The target is an XRE-family helix-turn-helix domain of a DNA-binding transcriptional regulator from Romboutsia.

Target sequence: MTKELRKLRTDFDYTQSDLAELLGLKQTSSYSRKENGKVAFSIEEVKKLKQIFKLSTEDVVKIFLN

Starting nanobody, numbered sequentially along the chain: QVQLQESGGGLVQAGGSLRLSCKASGITLSSYRVTWYRQAPGKERELVALILKNGDKQTVDSVKGRFTISRDNVQNTVYLEMNNLKPEDTAVYYCNARIRSDSEQYWGQGTQVTVSS

Here is the predicted structure of the unmutated complex.
């Protein structure tokens, strides 16, 4: 999850701050902890990331449920 | 010399509309990721919308469905179309351009948007 998500973010050219704000998180560190696997993403956050990164359902399963 | 100039701000009644423009000189905006930020008095600057080089767009949830970012490559201008404005949208709006998320940034001077109830 962590390596795949970091690669997606950098390939799309988003900062962690961008994603924190797009997910409605108060601080960039809140996103960083989730990307690094220290805190889980909520279902709503995964739905937003699916839209942001244009992920298929299969990609979501592979990245977030594996 | 690189300049970004915002325009289109002003005083508007709640429910009204404005279109902000960010016109660039000295750079070609189609090669840049462009972001609109806003800052209300006493608050931190926050992301509103962005458009990536490939044309992909994102907006924060608080303005989703109300604000639309777009780019006109012929005019070298990025727009923020703001509809159904609310008093909480009152802020100075800034455009920001960078080639990549980790590159040097260019900022406009900002344009004031004031929404009265």
């Amino acid at each position: 999850m962590t390596k795949e998500l970091r690669k997606l973010r950098t390939d799309f050219d988003y900062t962690q701050s961008d994603l924190a704000e797009l997910l409605g998180l108060k601080q960039t560190s809140s996103y960083s902890r989730k990307e690094n696997g220290k805190v889980a993403f909520s279902i709503e956050e995964v739905k937003k990331l699916k839209q942001i990164f244009k992920l298929s359902t299969e990609d979501v399963v592979k990245i977030f449920l594996n | 010399q690189v300049q970004l100039q915002e325009s289109g701000g002003g005083l508007v009644q709640a429910g009204g509309s404005l279109r902000l423009s960010c016109k660039a000189s000295g750079i070609t905006l189609s090669s840049y990721r462009v972001t609109w930020y806003r800052q209300a008095p006493g608050k931190e600057r926050e992301l509103v919308a962005l458009i990536l080089k490939n044309g992909d767009k994102q907006t924060v949830d608080s303005v989703k469905g109300r604000f639309t970012i777009s780019r006109d490559n012929v005019q070298n201008t990025v727009y923020l179309e703001m509809n159904n404005l609310k008093p909480e949208d009152t802020a100075v709006y800034y455009c920001n351009a960078r080639i990549r998320s980790d590159s040097e940034q260019y900022w406009g001077q900002g344009t004031q948007v004031t929404v009265s109830s």

All structures and binding changes here are computational predictions, not observations.

We began with R33L in the nanobody's CDR1 and L52N in CDR2, which together ranked better than the start. R33 had formed a salt bridge with target D18 and a hydrogen bond to the D13 backbone; leucine instead lay against target D13 and Y14, while binder R98 took over D18. N52 traded a contact with target Y14 for a hydrogen bond to the F12 backbone, and binder K53 paired with D13. This became the current lead.

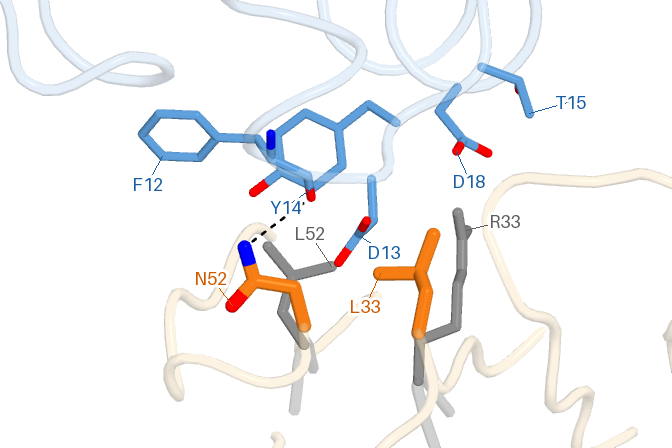
R33L and L52N near target F12, D13, Y14 and D18, with old side chains gray, new ones orange and target residues blue. In every panel, a dashed line is a polar contact in that particular model; the discussion ignores those that don't recur across predictions.

Next came L50Y, N52L and T59F, all in CDR2, and binding was predicted to be much weaker. The variant could not be placed reliably on the target. Binder L50 had rested against target Y14 and D18, where tyrosine may be too bulky, and leucine cannot make N52's side-chain hydrogen bond.

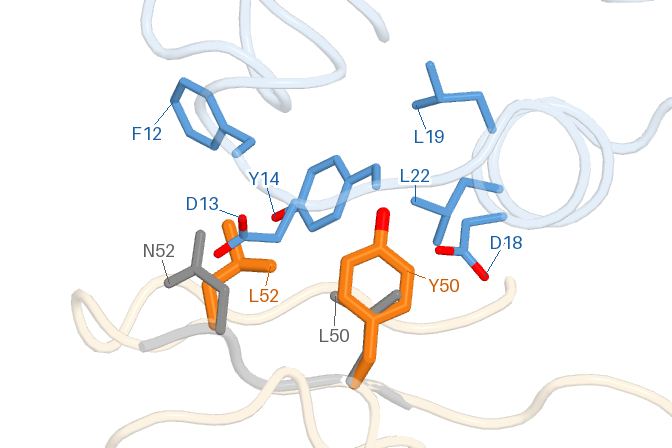
L50Y and N52L, laid onto the earlier pose, near target F12, Y14 and D18.

L33R, D56A and T59L ranked far worse, and the binding position was again uncertain. Besides undoing the leucine at binder position 33, they removed the CDR2 aspartate that touched target F12 and paired with target K54. Binder T59 had only grazed target L22.

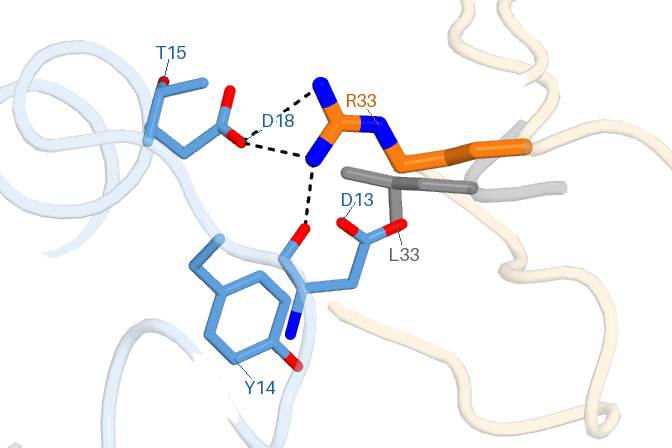
L33R near target D13, Y14 and D18.

D56N and Q58N in CDR2, with S101T in CDR3, were predicted to be advantageous. Binder N58 kept glutamine's contacts with target L22 and I52 and added hydrogen bonds to Y14 and the I52 backbone, so the shorter amide seemed to fit this spot. N56 stayed against target F12 but gave up the salt bridge, and position 101 made no lasting contact before or after. Binder L47 and L50 now reached target L22, and this variant became the current lead.

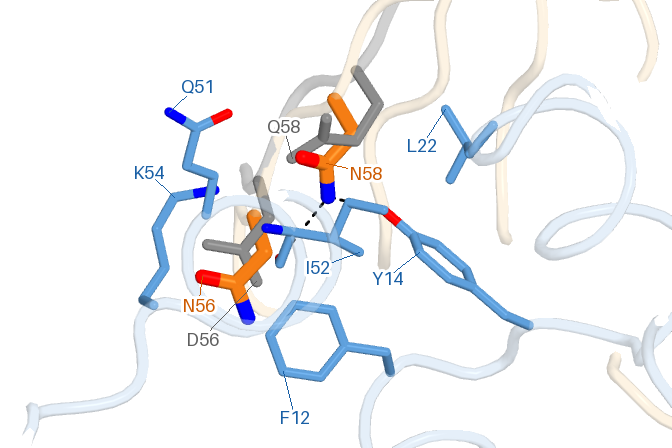
Q58N and D56N near target F12, Y14, L22, I52 and K54.

The combination of V34T in CDR1, K57T in CDR2 and R100S in CDR3 was computed to be favorable. Binder position 34 stayed out of the interface, and T57 preserved a backbone hydrogen bond to target K54. S100 lost arginine's contact with target T10 but still touched D13, against which binder N52 and K53 now settled, perhaps because there was more room. All three replacements were carried into the current lead.

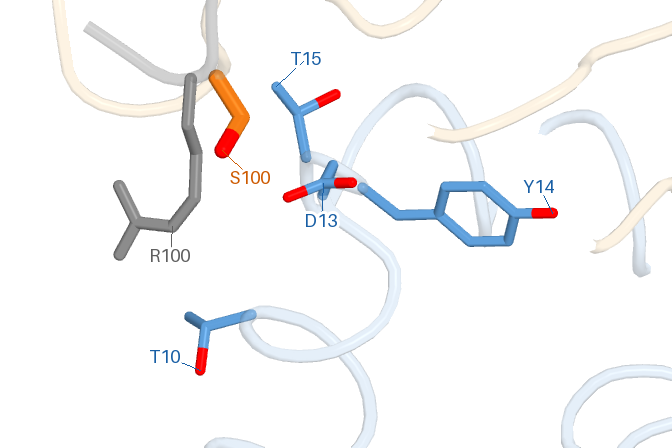
R100S near target T10 and D13.

With L33I and S100Y, the nanobody was predicted to bind far more weakly. Isoleucine still met target D13 but lost Y14, possibly because it branches closer to the backbone. Tyrosine reached target T10 as well as D13, so an added contact did not ensure a better design.

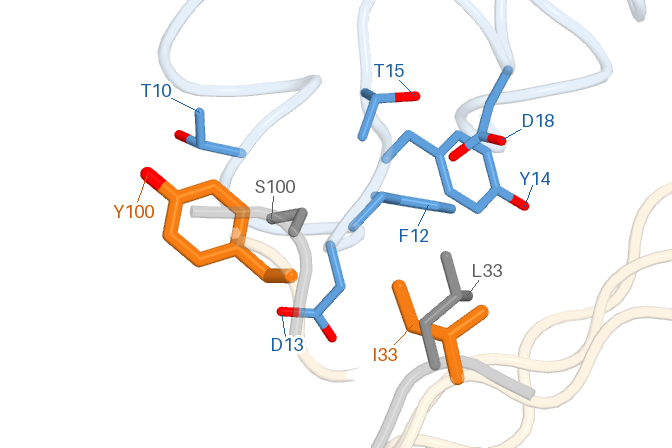
L33I and S100Y near target T10, D13 and Y14.

L33P, T57S and S100Q also ranked far below the current lead. Proline likewise lost target Y14, S57 lost the backbone hydrogen bond to target K54, and Q100 had no stable partner. Binder N52 and K53 loosened their hold on target D13.

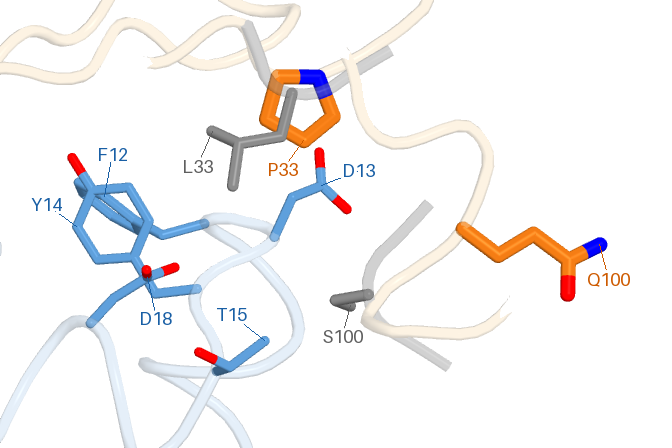
L33P and S100Q near target D13 and Y14.

Pairing L33G with S100E was computed to be strongly unfavorable. Glycine left no side chain to cover target D13 and Y14. Glutamate touched target T10 instead of D13, whose negative charge may have repelled it.

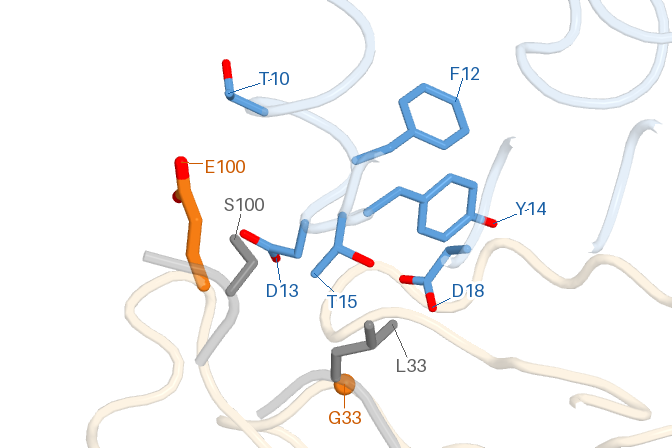
S100E and L33G near target T10, D13 and Y14.

We then had L33H, K53N and N56I, predicted to be very damaging. No dependable complex emerged, so the new contacts are unknown. Binder K53 had supplied a salt bridge to target D13 that neutral asparagine cannot form, though the other replacements may have mattered as much.

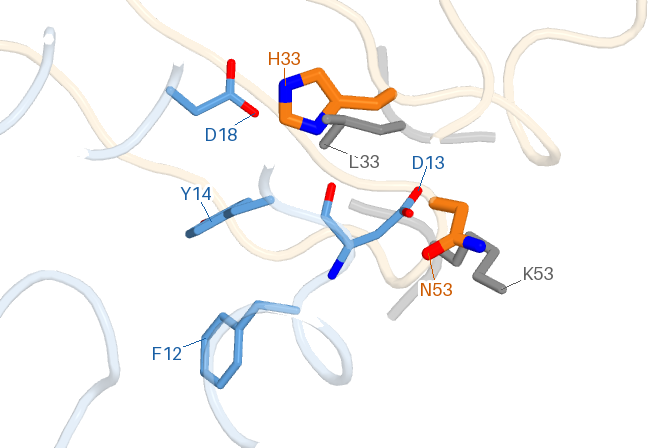
L33H and K53N near target D13 and Y14.

N56D, with S103G in CDR3, was predicted to be tolerated, ranking about level with the current lead, which was kept. Aspartate lay against target F12 just as asparagine had, without regaining the earlier salt bridge, which suggests that shape mattered more than charge here. Binder position 103 stayed clear of the target.

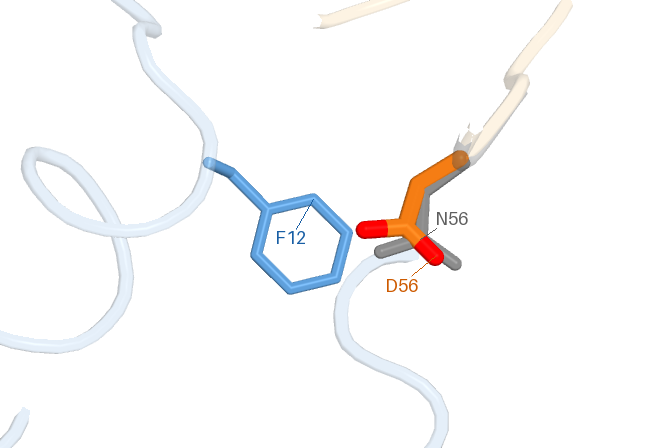
N56D beside target F12.

For T57A and R98D, the prediction was much weaker binding. Binder R98, in CDR3, had paired with target D18; aspartate offered a like charge and found no partner. A57 lost the backbone hydrogen bond to target K54. Alanine has the same backbone groups, so threonine may have helped position the chain.

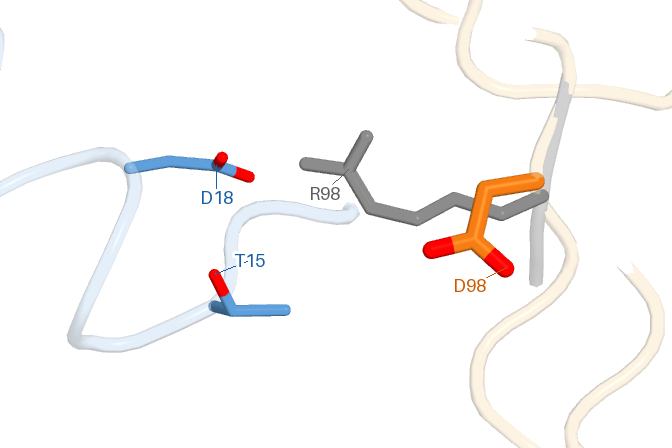
R98D near target T15 and D18.

A variant carrying L50I, N52T and N56G ranked far worse. Binder I50 retained target Y14 and D18 but no longer reached L22. T52 touched target Y14 in place of F12 and D13, losing its hydrogen bond, and glycine at 56 gave up F12 as well. The small side chains apparently left that aromatic residue poorly held.

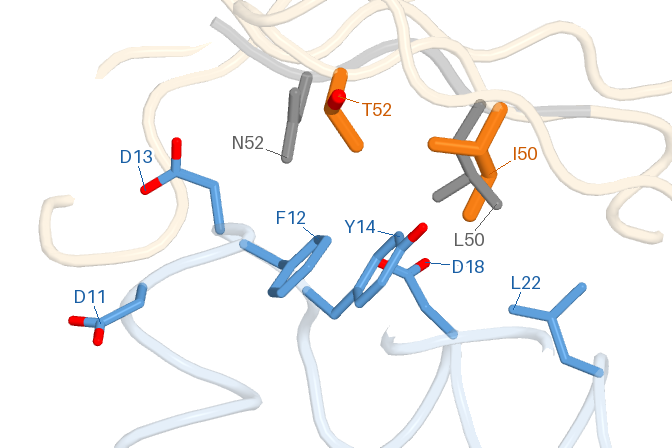
L50I and N52T near target F12, D13, Y14, D18 and L22.

L33T and S100G, with N54D in CDR2, were computed to be unfavorable, though less severely. Both T33 and the G100 backbone made hydrogen bonds to target D13, while binder position 54 remained at the fringe, near target D11. However, position 33 lost target Y14, and binder L47 and L50 left target L22. The new polar bonds seemingly did not repay the lost packing.

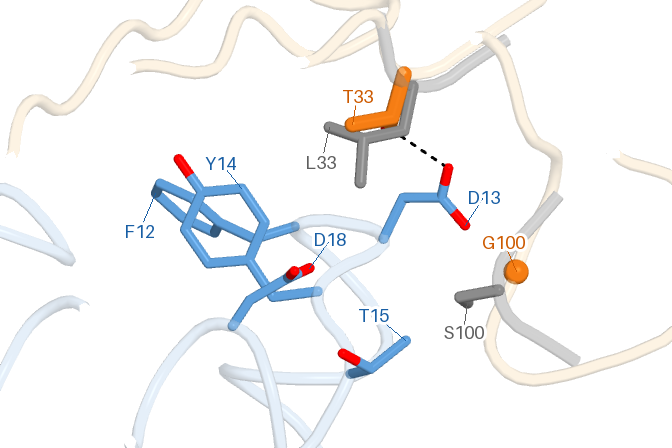
L33T and S100G near target D13 and Y14.

N52L, N58Q and S100G were predicted to weaken binding greatly. Leucine touched target F12 and Y14 but could not hydrogen-bond to the F12 backbone. Glutamine stayed against target L22 and I52, yet lost the bonds N58 had made to Y14, K54 and the I52 backbone, as if one extra carbon misplaced the amide. G100 only brushed target D13.

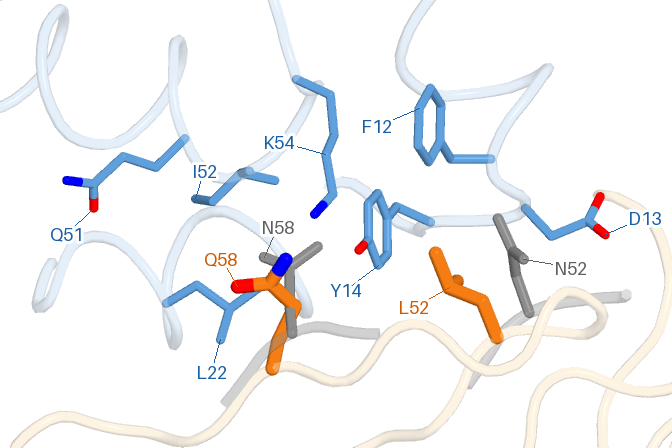
N58Q and N52L near target F12, Y14, L22, I52 and K54.

T59Q together with R98N ranked far worse than the current lead. The nanobody shifted on the target: N98 bonded to target E21 instead of D18, and the Q59 backbone bonded to target Q51. Binder L33 left target D13 and Y14 for D18 and E21. The arginine's salt bridge may have helped fix the original orientation.

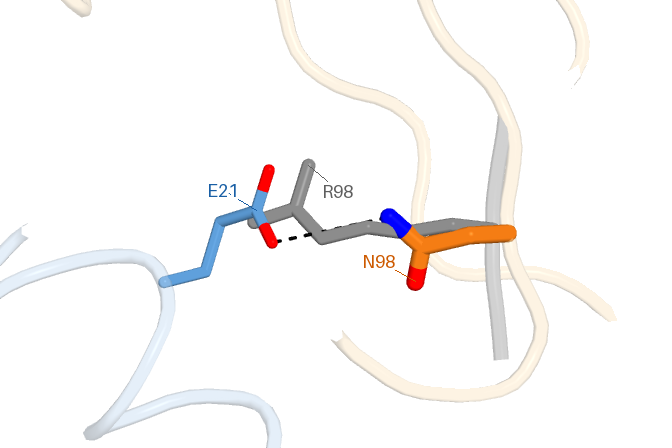
R98N near target E21, with the old binder laid onto the new pose.

The replacements N58E and S100G were predicted to be highly damaging. Glutamate remained against target L22 and I52 but made none of N58's hydrogen bonds. It is longer, and its carboxylate cannot donate a bond to a backbone carbonyl. Glycine at binder position 100 again made only glancing contact.

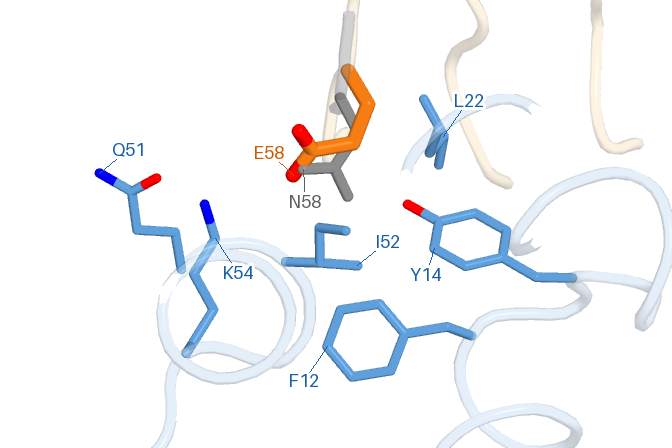
N58E near target Y14, L22, I52 and K54.

T57M, N58F and S100Y were computed to be very unfavorable, with no trustworthy placement on the target. Phenylalanine at binder position 58 has no side-chain hydrogen-bonding groups, and all three replacements added bulk, so crowding is plausible but unproven.

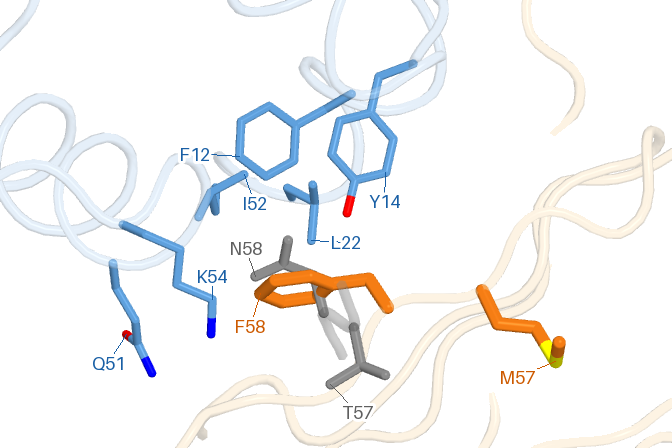
N58F and T57M near target Y14, L22, I52 and K54.

The best design overall was therefore the fifth variant, which combined R33L, V34T, L52N, D56N, K57T, Q58N, R100S and S101T. It ranked far better than the start, and its interface was predicted with confidence.

Its sequence: QVQLQESGGGLVQAGGSLRLSCKASGITLSSYLTTWYRQAPGKERELVALINKNGNTNTVDSVKGRFTISRDNVQNTVYLEMNNLKPEDTAVYYCNARISTDSEQYWGQGTQVTVSS

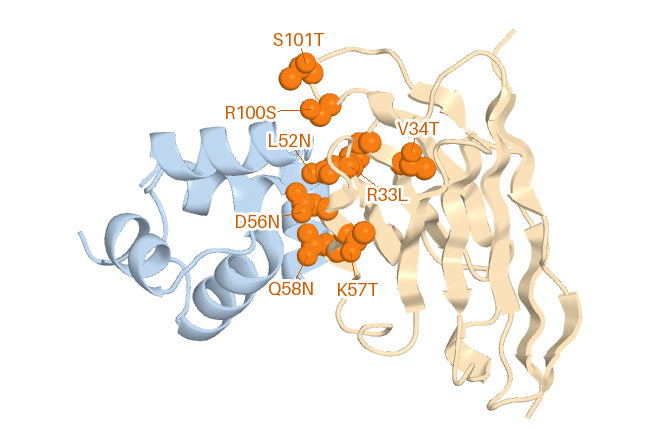
The whole final complex, target pale blue and nanobody pale orange, with side chains that differ from the start as orange spheres.

So what does this target want? Replacements always came in groups, so preferences at single positions are inferences. The predictions favor leucines at binder positions 33, 47 and 50, covering target Y14 and L22 and their neighbors. They favor short amides in CDR2: N52 bonding to the target's F12 backbone, and N58 to target Y14, I52 and K54. Position 56 accepted asparagine or aspartate against target F12, and threonine at 57 preserved a backbone bond to target K54.

Around these, the favored design matched charges, with binder K53 against target D13, R98 against D18 and framework D61 against K48. The framework also bonded to target E21 through the L47 backbone and to Q51 through K64, and a small serine at binder position 100 sat beside target D13.

The predictions argue against giving up leucine at 33, lengthening the side chain at 58, removing the positive charges at 53 and 98, or putting bulky or acidic residues at 100.